Researcher: The site on this DUF2493 domain-containing protein mixes exposed hydrophobic side chains on helices with charged residues and backbone groups nearby. A binder has to cover the greasy surface while compensating for any water it strips from the polar parts.

The target sequence is: MKELRVIIAGGRDFDDFPLLMNKCIEIIAEETKKDDSLEKIRIVSGTARGADKLGEQYAQIAHYDVSRFSADWDTYGKSAGYRRNAEMAKFASEDGNIGVLIVFWDGKSRGTKHMIDLAKRYGLDVHIVSY

The starting nanobody is: QLQLVETGGGLVKPGGSLRLSCVVSGFTVSEFFWAWVRQAPGKELEWVSTIHEKYGVYYYEDSVRGRFTISTDNAKNTLYLQMSSLKPEDTAVYYCARWRLGFLPRRSGLDPWGQGTQVTVSS

This is the structural model for those sequences.
């Protein structure tokens, strides 16, 4: 089963749900046109507050399955977020699936910048939405 | 139980206009994603337009953007598709649906559609 795996990520202070929904619908429509063999759309969430949680809410409203990746702060301390982001990027691109990052970025967040850099390294299609 | 009744189709000349209606029963139209989709003979289903009124979400397929307008009337619990500048390639059966299929043309689901309404654009 070939999936479009969409990471929705971004600022922890991002709270514009209508913008997120409008951008995600446009971008997912564009990405699904690239490959008519896709059988499923899956949202990938880092479970942080802000953009991650709004992405999960969008998935619930749109009836998409969600794969959640939590950071293990107790085990890895300050590197937990980076590890979680790498796990998401690998998951989104593995097994012949099409990986996409939709990221809501204020242009400043280092964690969000890191997610973007990882997505590019893993060959994901990257869509940056400024706010 | 969700029920959908599409009306408003017909035969129209190129450049003409039609308004399709979809009366929704069982669900409040403003609270969900709704879509107009169409299928021409021998072709796969094509997503035409989507709305979620509560969240102010509107989507149009590139081939209809600027010509078609999706809207709702909450008092009548009805979804509309206003079609203008119609072209022969718009000829299809048009269906309204609650959006649970995403943009995947072959996803089988349990989301009901109505019987559809035929739009024919011909000289």
């Amino acid at each position: 089963m070939k999936e479009l795996r969409v990471i929705i990520a971004g600022g922890r202070d991002f709270d514009d749900f209508p913008l997120l929904m409008n951008k995600c619908i446009e971008i997912i429509a564009e990405e699904t046109k690239k490959d008519d063999s896709l059988e499923k759309i899956r949202i990938v969430s880092g479970t942080a507050r802000g953009a991650d949680k709004l992405g999960e809410q969008y998935a619930q409203i749109a009836h998409y399955d969600v794969s959640r990746f939590s950071a293990d702060w107790d085990t890895y301390g300050k590197s937990a977020g980076y590890r979680r982001n790498a796990e998401m990027a690998k998951f989104a691109s593995e097994d012949g699936n099409i990986g996409v990052l939709i990221v809501f970025w204020d242009g400043k967040s280092r964690g969000t910048k890191h997610m973007i850099d990882l997505a590019k390294r893993y060959g994901l299609d990257v869509h940056i939405v400024s706010y | 139980q969700l029920q959908l009744v599409e009306t408003g189709g017909g035969l129209v000349k190129p450049g003409g206009s039609l308004r399709l209606s979809c009366v929704v029963s069982g669900f409040t139209v403003s609270e969900f994603f709704w879509a107009w989709v169409r299928q021409a003979p021998g072709k796969e289903l094509e997503w035409v337009s989507t709305i979620h009124e509560k969240y102010g979400v509107y989507y149009y397929e590139d081939s209809v953007r600027g010509r078609f307008t999706i809207s709702t009337d909450n008092a009548k619990n009805t979804l509309y598709l206003q079609m203008s500048s119609l072209k022969p390639e718009d000829t299809a059966v048009y269906y309204c649906a609650r959006w649970r299929l995403g943009f995947l043309p072959r996803r089988s689901g349990l989301d009901p559609w109505g019987q559809g309404t035929q739009v024919t654009v011909s000289s």

Modeller: Every structure and outcome here is computed, and none rests on a binding measurement. Numbering runs sequentially along each chain, without an antibody scheme. Each step is compared with the parent sequence, the best design up to that point.

Researcher: Briefly, what does Y59K do to binding?

Modeller: It greatly impairs predicted binding. Tyr59 in CDR2 lies against the target's helical Ile25, Glu26 and Ala29, whereas lysine yields no reliable pose. A flexible, charged chain is probably a poor replacement for that broad ring. Tyrosine stays.

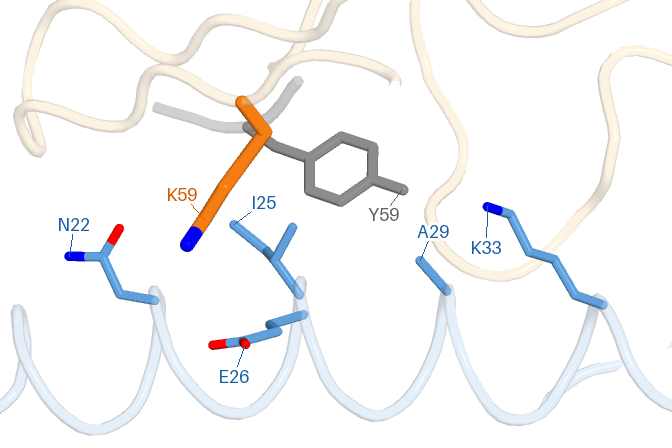
Y59K beside target Asn22, Ile25, Glu26, Ala29 and Lys33, with the old side chain gray, the new one orange and target residues blue. These views use one predicted model apiece and draw its polar contacts as dashes; the text counts only contacts that most of the models share.

Researcher: Evaluate L101G: better binder, worse, or equivalent?

Modeller: Better, by prediction. Leu101 in CDR3 has no consistent target contact, while glycine forms a main-chain hydrogen bond with the backbone of target Ala62. Its flexibility may let the loop approach more closely. L101G enters the parent sequence.

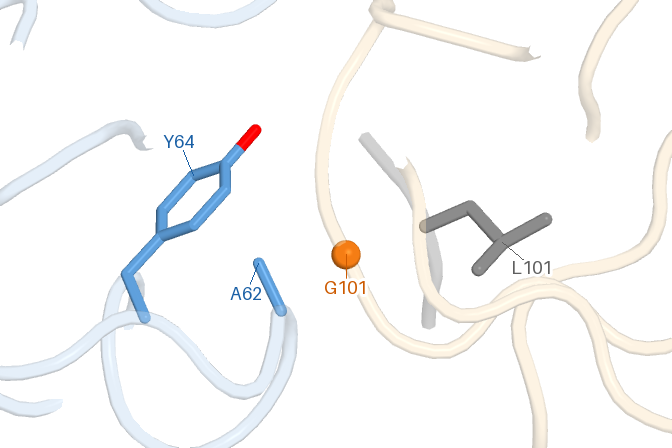
L101G with target Ala62 and Tyr64.

Researcher: Tell me what W34M does to affinity.

Modeller: It raises predicted affinity. Neither side chain at this CDR1 position steadily touches the target. Elsewhere, binder Trp47 meets target Ile25, binder Arg65 forms a salt bridge with target Glu26, and binder Gly102 bonds to target Ala62, backbone to backbone. The effect looks indirect, perhaps through the nanobody's internal packing. W34M is carried forward.

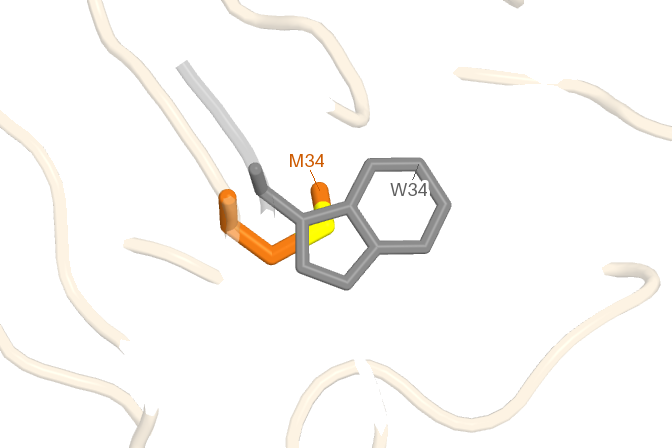
W34M, with no target residue near enough to draw.

Researcher: Does S108K make this a better binder?

Modeller: No, a far worse one is predicted. Neither serine nor lysine at this CDR3 position engages the target consistently, so the contacts don't explain the drop. Serine stays.

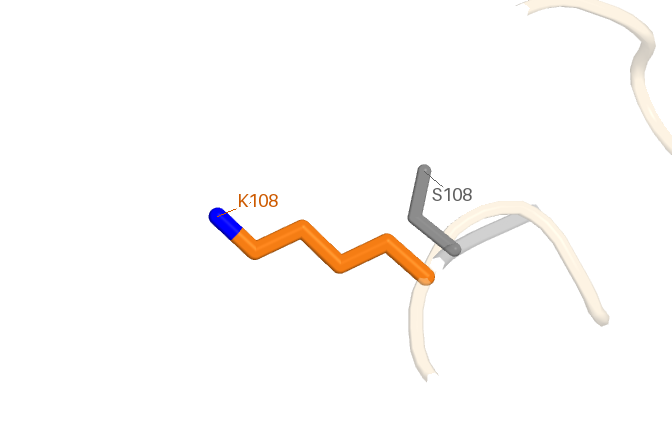
S108K, with no target residue within drawing range.

Researcher: Briefly, P105F and binding?

Modeller: It impairs modelled binding. Pro105 in CDR3 has no regular partner, while phenylalanine reaches target Ala29 and Lys33. Although other contacts also appear, those gained with W34M disappear. Proline may hold a loop shape worth more than the added packing, and it is retained.

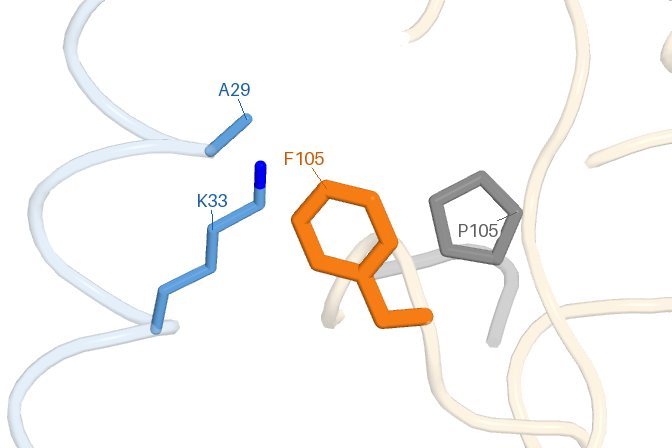
P105F with target Ala29 and Lys33, the old binder overlaid on the new pose.

Researcher: Is Y55E better, worse, or equivalent?

Modeller: Much worse, in the prediction. Tyr55 in CDR2 rests on target Phe17, Met21 and Ile61. Glutamate reaches the same residues, but probably pays for placing a charge on a hydrophobic patch. The backbone hydrogen bonds from binder Gly56 and Tyr58 to target Asn22 also go. The substitution is dropped.

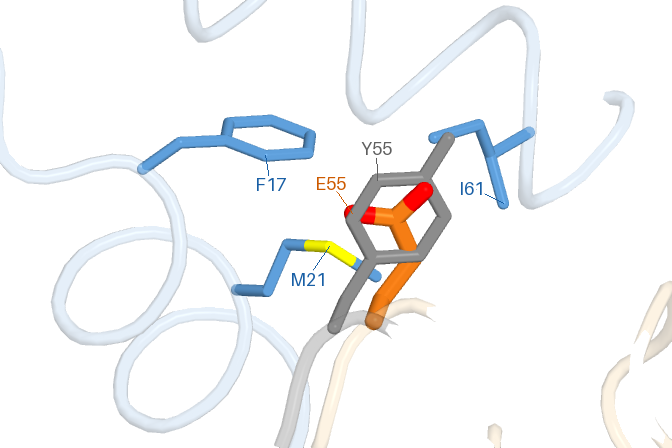
Y55E with target Phe17, Met21 and Ile61.

Researcher: What does Y59K do to affinity in the current parent sequence?

Modeller: It sharply lowers predicted affinity again. Lysine touches target Asn22 and Ile25 but gives up the ring's contacts with Glu26 and Ala29. The pose shifts, and binder Gly56 loses its bond to target Asn22. The retained substitutions don't make lysine acceptable, so Tyr59 remains.

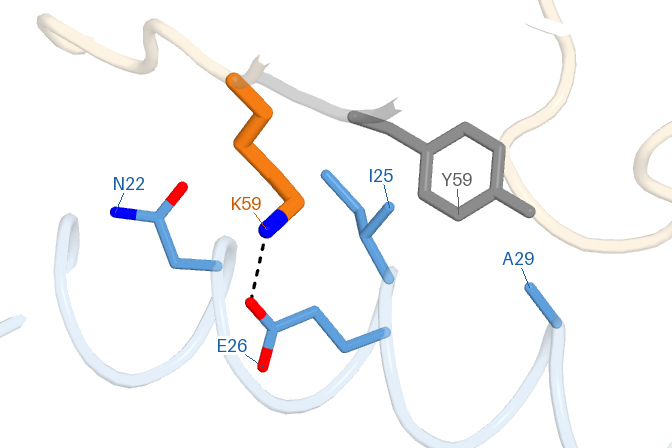
Y59K with target Asn22, Ile25, Glu26 and Ala29.

Researcher: Does Y58S make a better binder?

Modeller: No, it is expected to be much worse. Binder Tyr58 in CDR2 hydrogen-bonds through its backbone to target Asn22, which serine only grazes. Binder Gly56 loses its bond there too, and salt bridges to target Glu26 and Lys33 disappear. Since serine has the same backbone groups, the ring presumably helps position them. Tyrosine is kept.

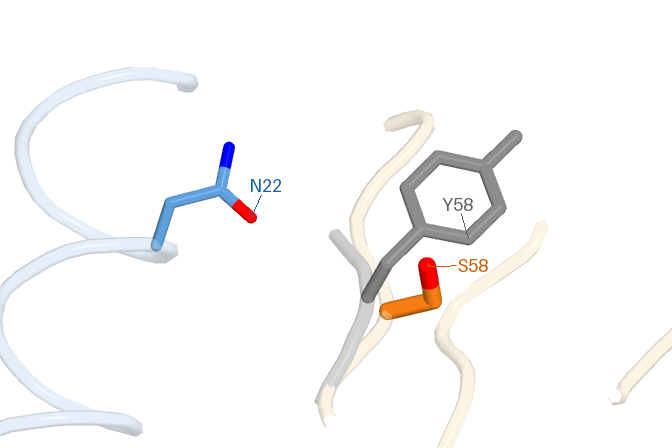
Y58S with target Asn22.

Researcher: In brief, how does L104R affect binding?

Modeller: There is essentially no predicted effect. Leu104 in CDR3 leans on target Thr32, while arginine hydrogen-bonds to the backbone of target Ala29. Gains and losses elsewhere may roughly cancel. The parent sequence keeps leucine.

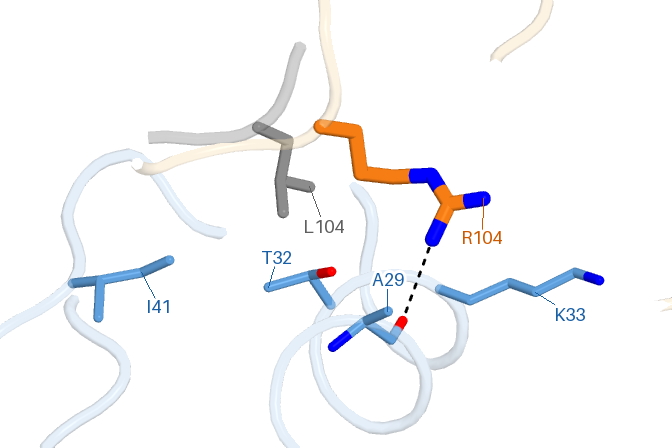
L104R with target Ala29, Thr32, Lys33 and Ile41.

Researcher: Evaluate Y59N against the parent sequence.

Modeller: A far worse binder, as computed. Asparagine trades the ring's packing on target Ile25, Glu26 and Ala29 for a hydrogen bond to the Asn22 backbone. Binder Gly56 and Val57 lose contacts too. A neutral replacement fares badly just as lysine does, which suggests that the missing ring matters beyond any charge effect. Tyr59 stays.

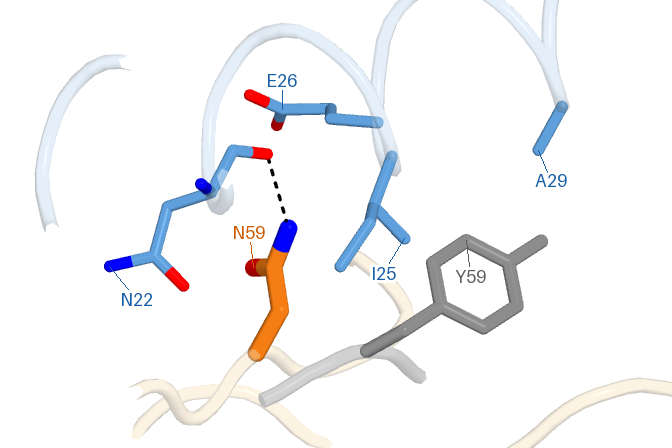
Y59N with target Asn22, Ile25, Glu26 and Ala29.

Researcher: Tell me what R106S does to affinity.

Modeller: It lowers expected affinity. Arg106 in CDR3 forms a salt bridge with Asp36 in a target loop, while serine finds no lasting partner, probably lacking both reach and charge. Arginine is retained.

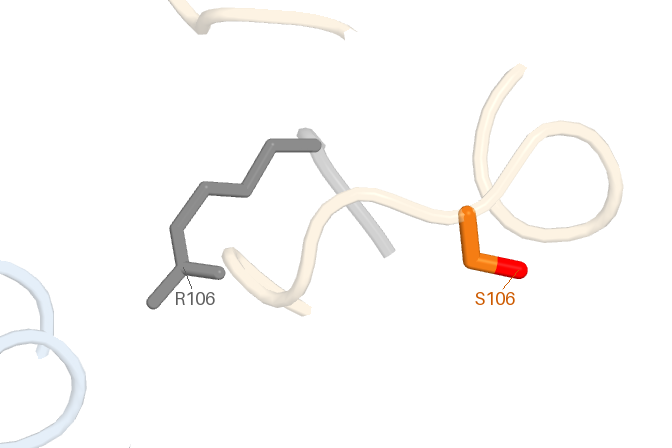
R106S, the old binder overlaid on the new pose, with no target residue close enough to show.

Researcher: Does Y55I improve the binder?

Modeller: No, the prediction is far worse. Tyrosine covers target Phe17, Met21 and Ile61, but isoleucine gives no trustworthy pose to inspect. Together with Y55E, this suggests that the patch suits an aromatic ring and that hydrophobicity alone is insufficient. The parent sequence is unchanged.

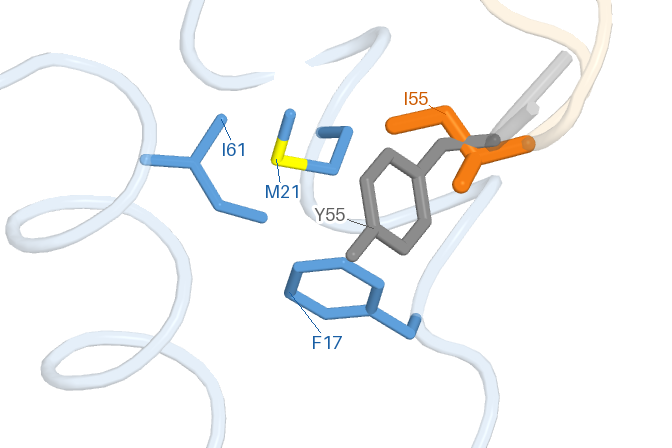
Y55I with target Phe17, Met21 and Ile61.

Researcher: Briefly, W99G and binding?

Modeller: It impairs predicted binding. Trp99 in CDR3 only brushes target Ile25 and Tyr64, and glycine has no stable contact. Yet binder Gly102 also loses its bond to target Ala62, and binder Phe103 leaves target Leu38 and Glu39. Tryptophan may brace the loop, and it stays.

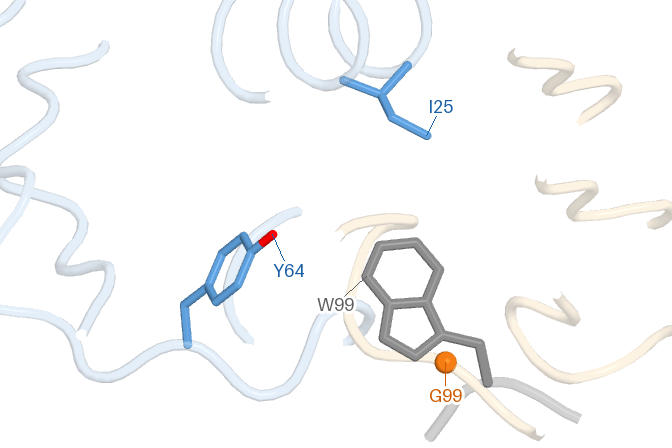
W99G with target Ile25 and Tyr64.

Researcher: How does R100N compare: better, worse, or equivalent?

Modeller: Better, as modelled. Arg100 in CDR3 makes a backbone hydrogen bond to target His63, whereas asparagine nestles against that residue. Binder Phe33 and Phe103 gain packing on target Ile25, and Phe103 also reaches target Ile28, though some contacts go, including a salt bridge to target Lys33. The smaller residue may let CDR3 settle against the helix. R100N joins the parent sequence.

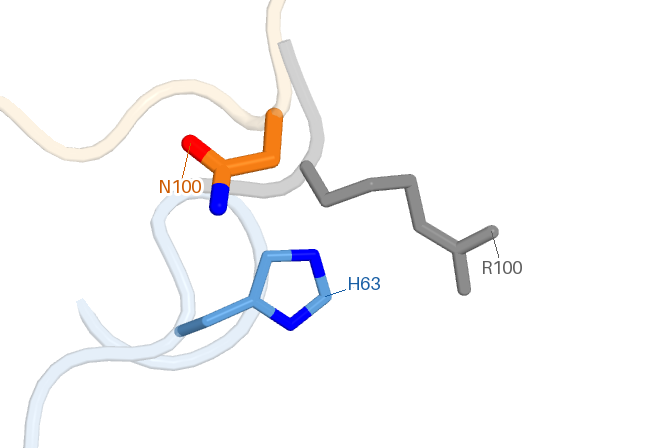
R100N with target His63.

Researcher: What does R106E do to affinity?

Modeller: It lowers computed affinity greatly. In this parent sequence, Arg106 hydrogen-bonds to the backbones of target Thr32 and Asp35 and lies against Asp36. Glutamate holds none of these, the pose shifts, and binder Phe103 leaves target Ile25 and Ile28. Repulsion from the acidic loop plausibly adds to the loss of contact seen with serine. Arginine stays.

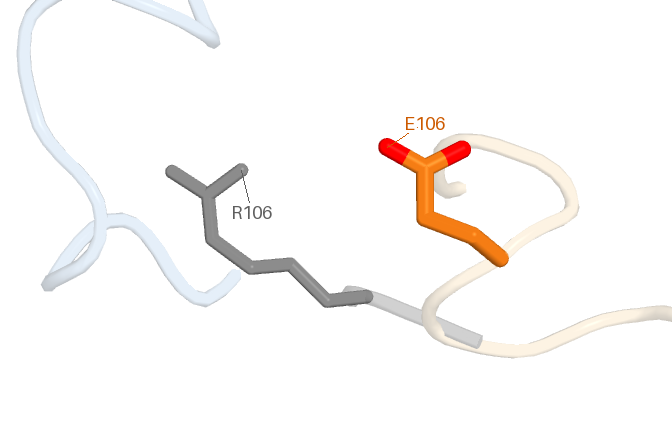
R106E, the old binder overlaid on the new pose, with no target residue near enough to draw.

Researcher: Which design comes out best overall?

Modeller: The one carrying W34M/R100N/L101G. It is predicted to bind far better than the start, with a confidently modelled interface.

Its sequence is: QLQLVETGGGLVKPGGSLRLSCVVSGFTVSEFFMAWVRQAPGKELEWVSTIHEKYGVYYYEDSVRGRFTISTDNAKNTLYLQMSSLKPEDTAVYYCARWNGGFLPRRSGLDPWGQGTQVTVSS

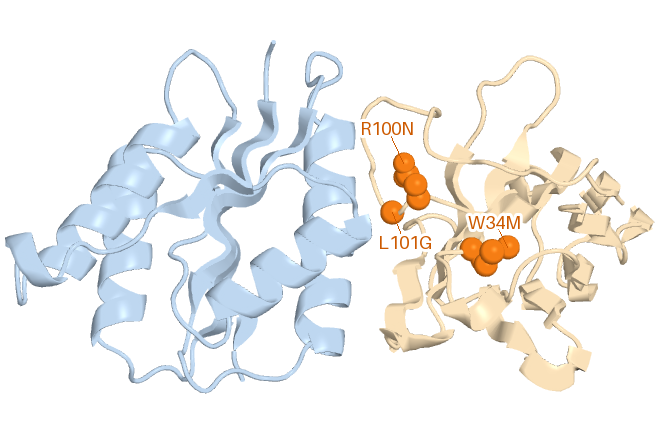
The whole final complex, with the target pale blue, the binder pale orange and side chains that differ from the start as orange spheres.

Researcher: What does this target want from a binder?

Modeller: The predictions favor aromatic cover for its helices. Binder Tyr55 sits on target Phe17, Met21 and Ile61, and binder Tyr59 on target Ile25, Glu26 and Ala29. The binder's Phe33, Val57 and Phe103 extend that packing, and its Glu61 pairs with target Lys33, though no step tests those positions. Binder Gly56 and Tyr58 offer backbone hydrogen bonds to target Asn22, apparently helped by the ring at 58.

In CDR3, they favor arginine at 106 beside the acidic loop, asparagine over arginine at 100, and glycine at 101, whose backbone bonds to target Tyr64 in the final design. Position 104 accepts leucine or arginine. Binder Met34, Trp99, Pro105 and Ser108 are preferred to the alternatives tried despite little direct contact.

They argue against removing the CDR2 tyrosine rings, putting acidic side chains against the hydrophobic patch or the acidic loop, and assuming that a new contact is a gain before checking what it displaces.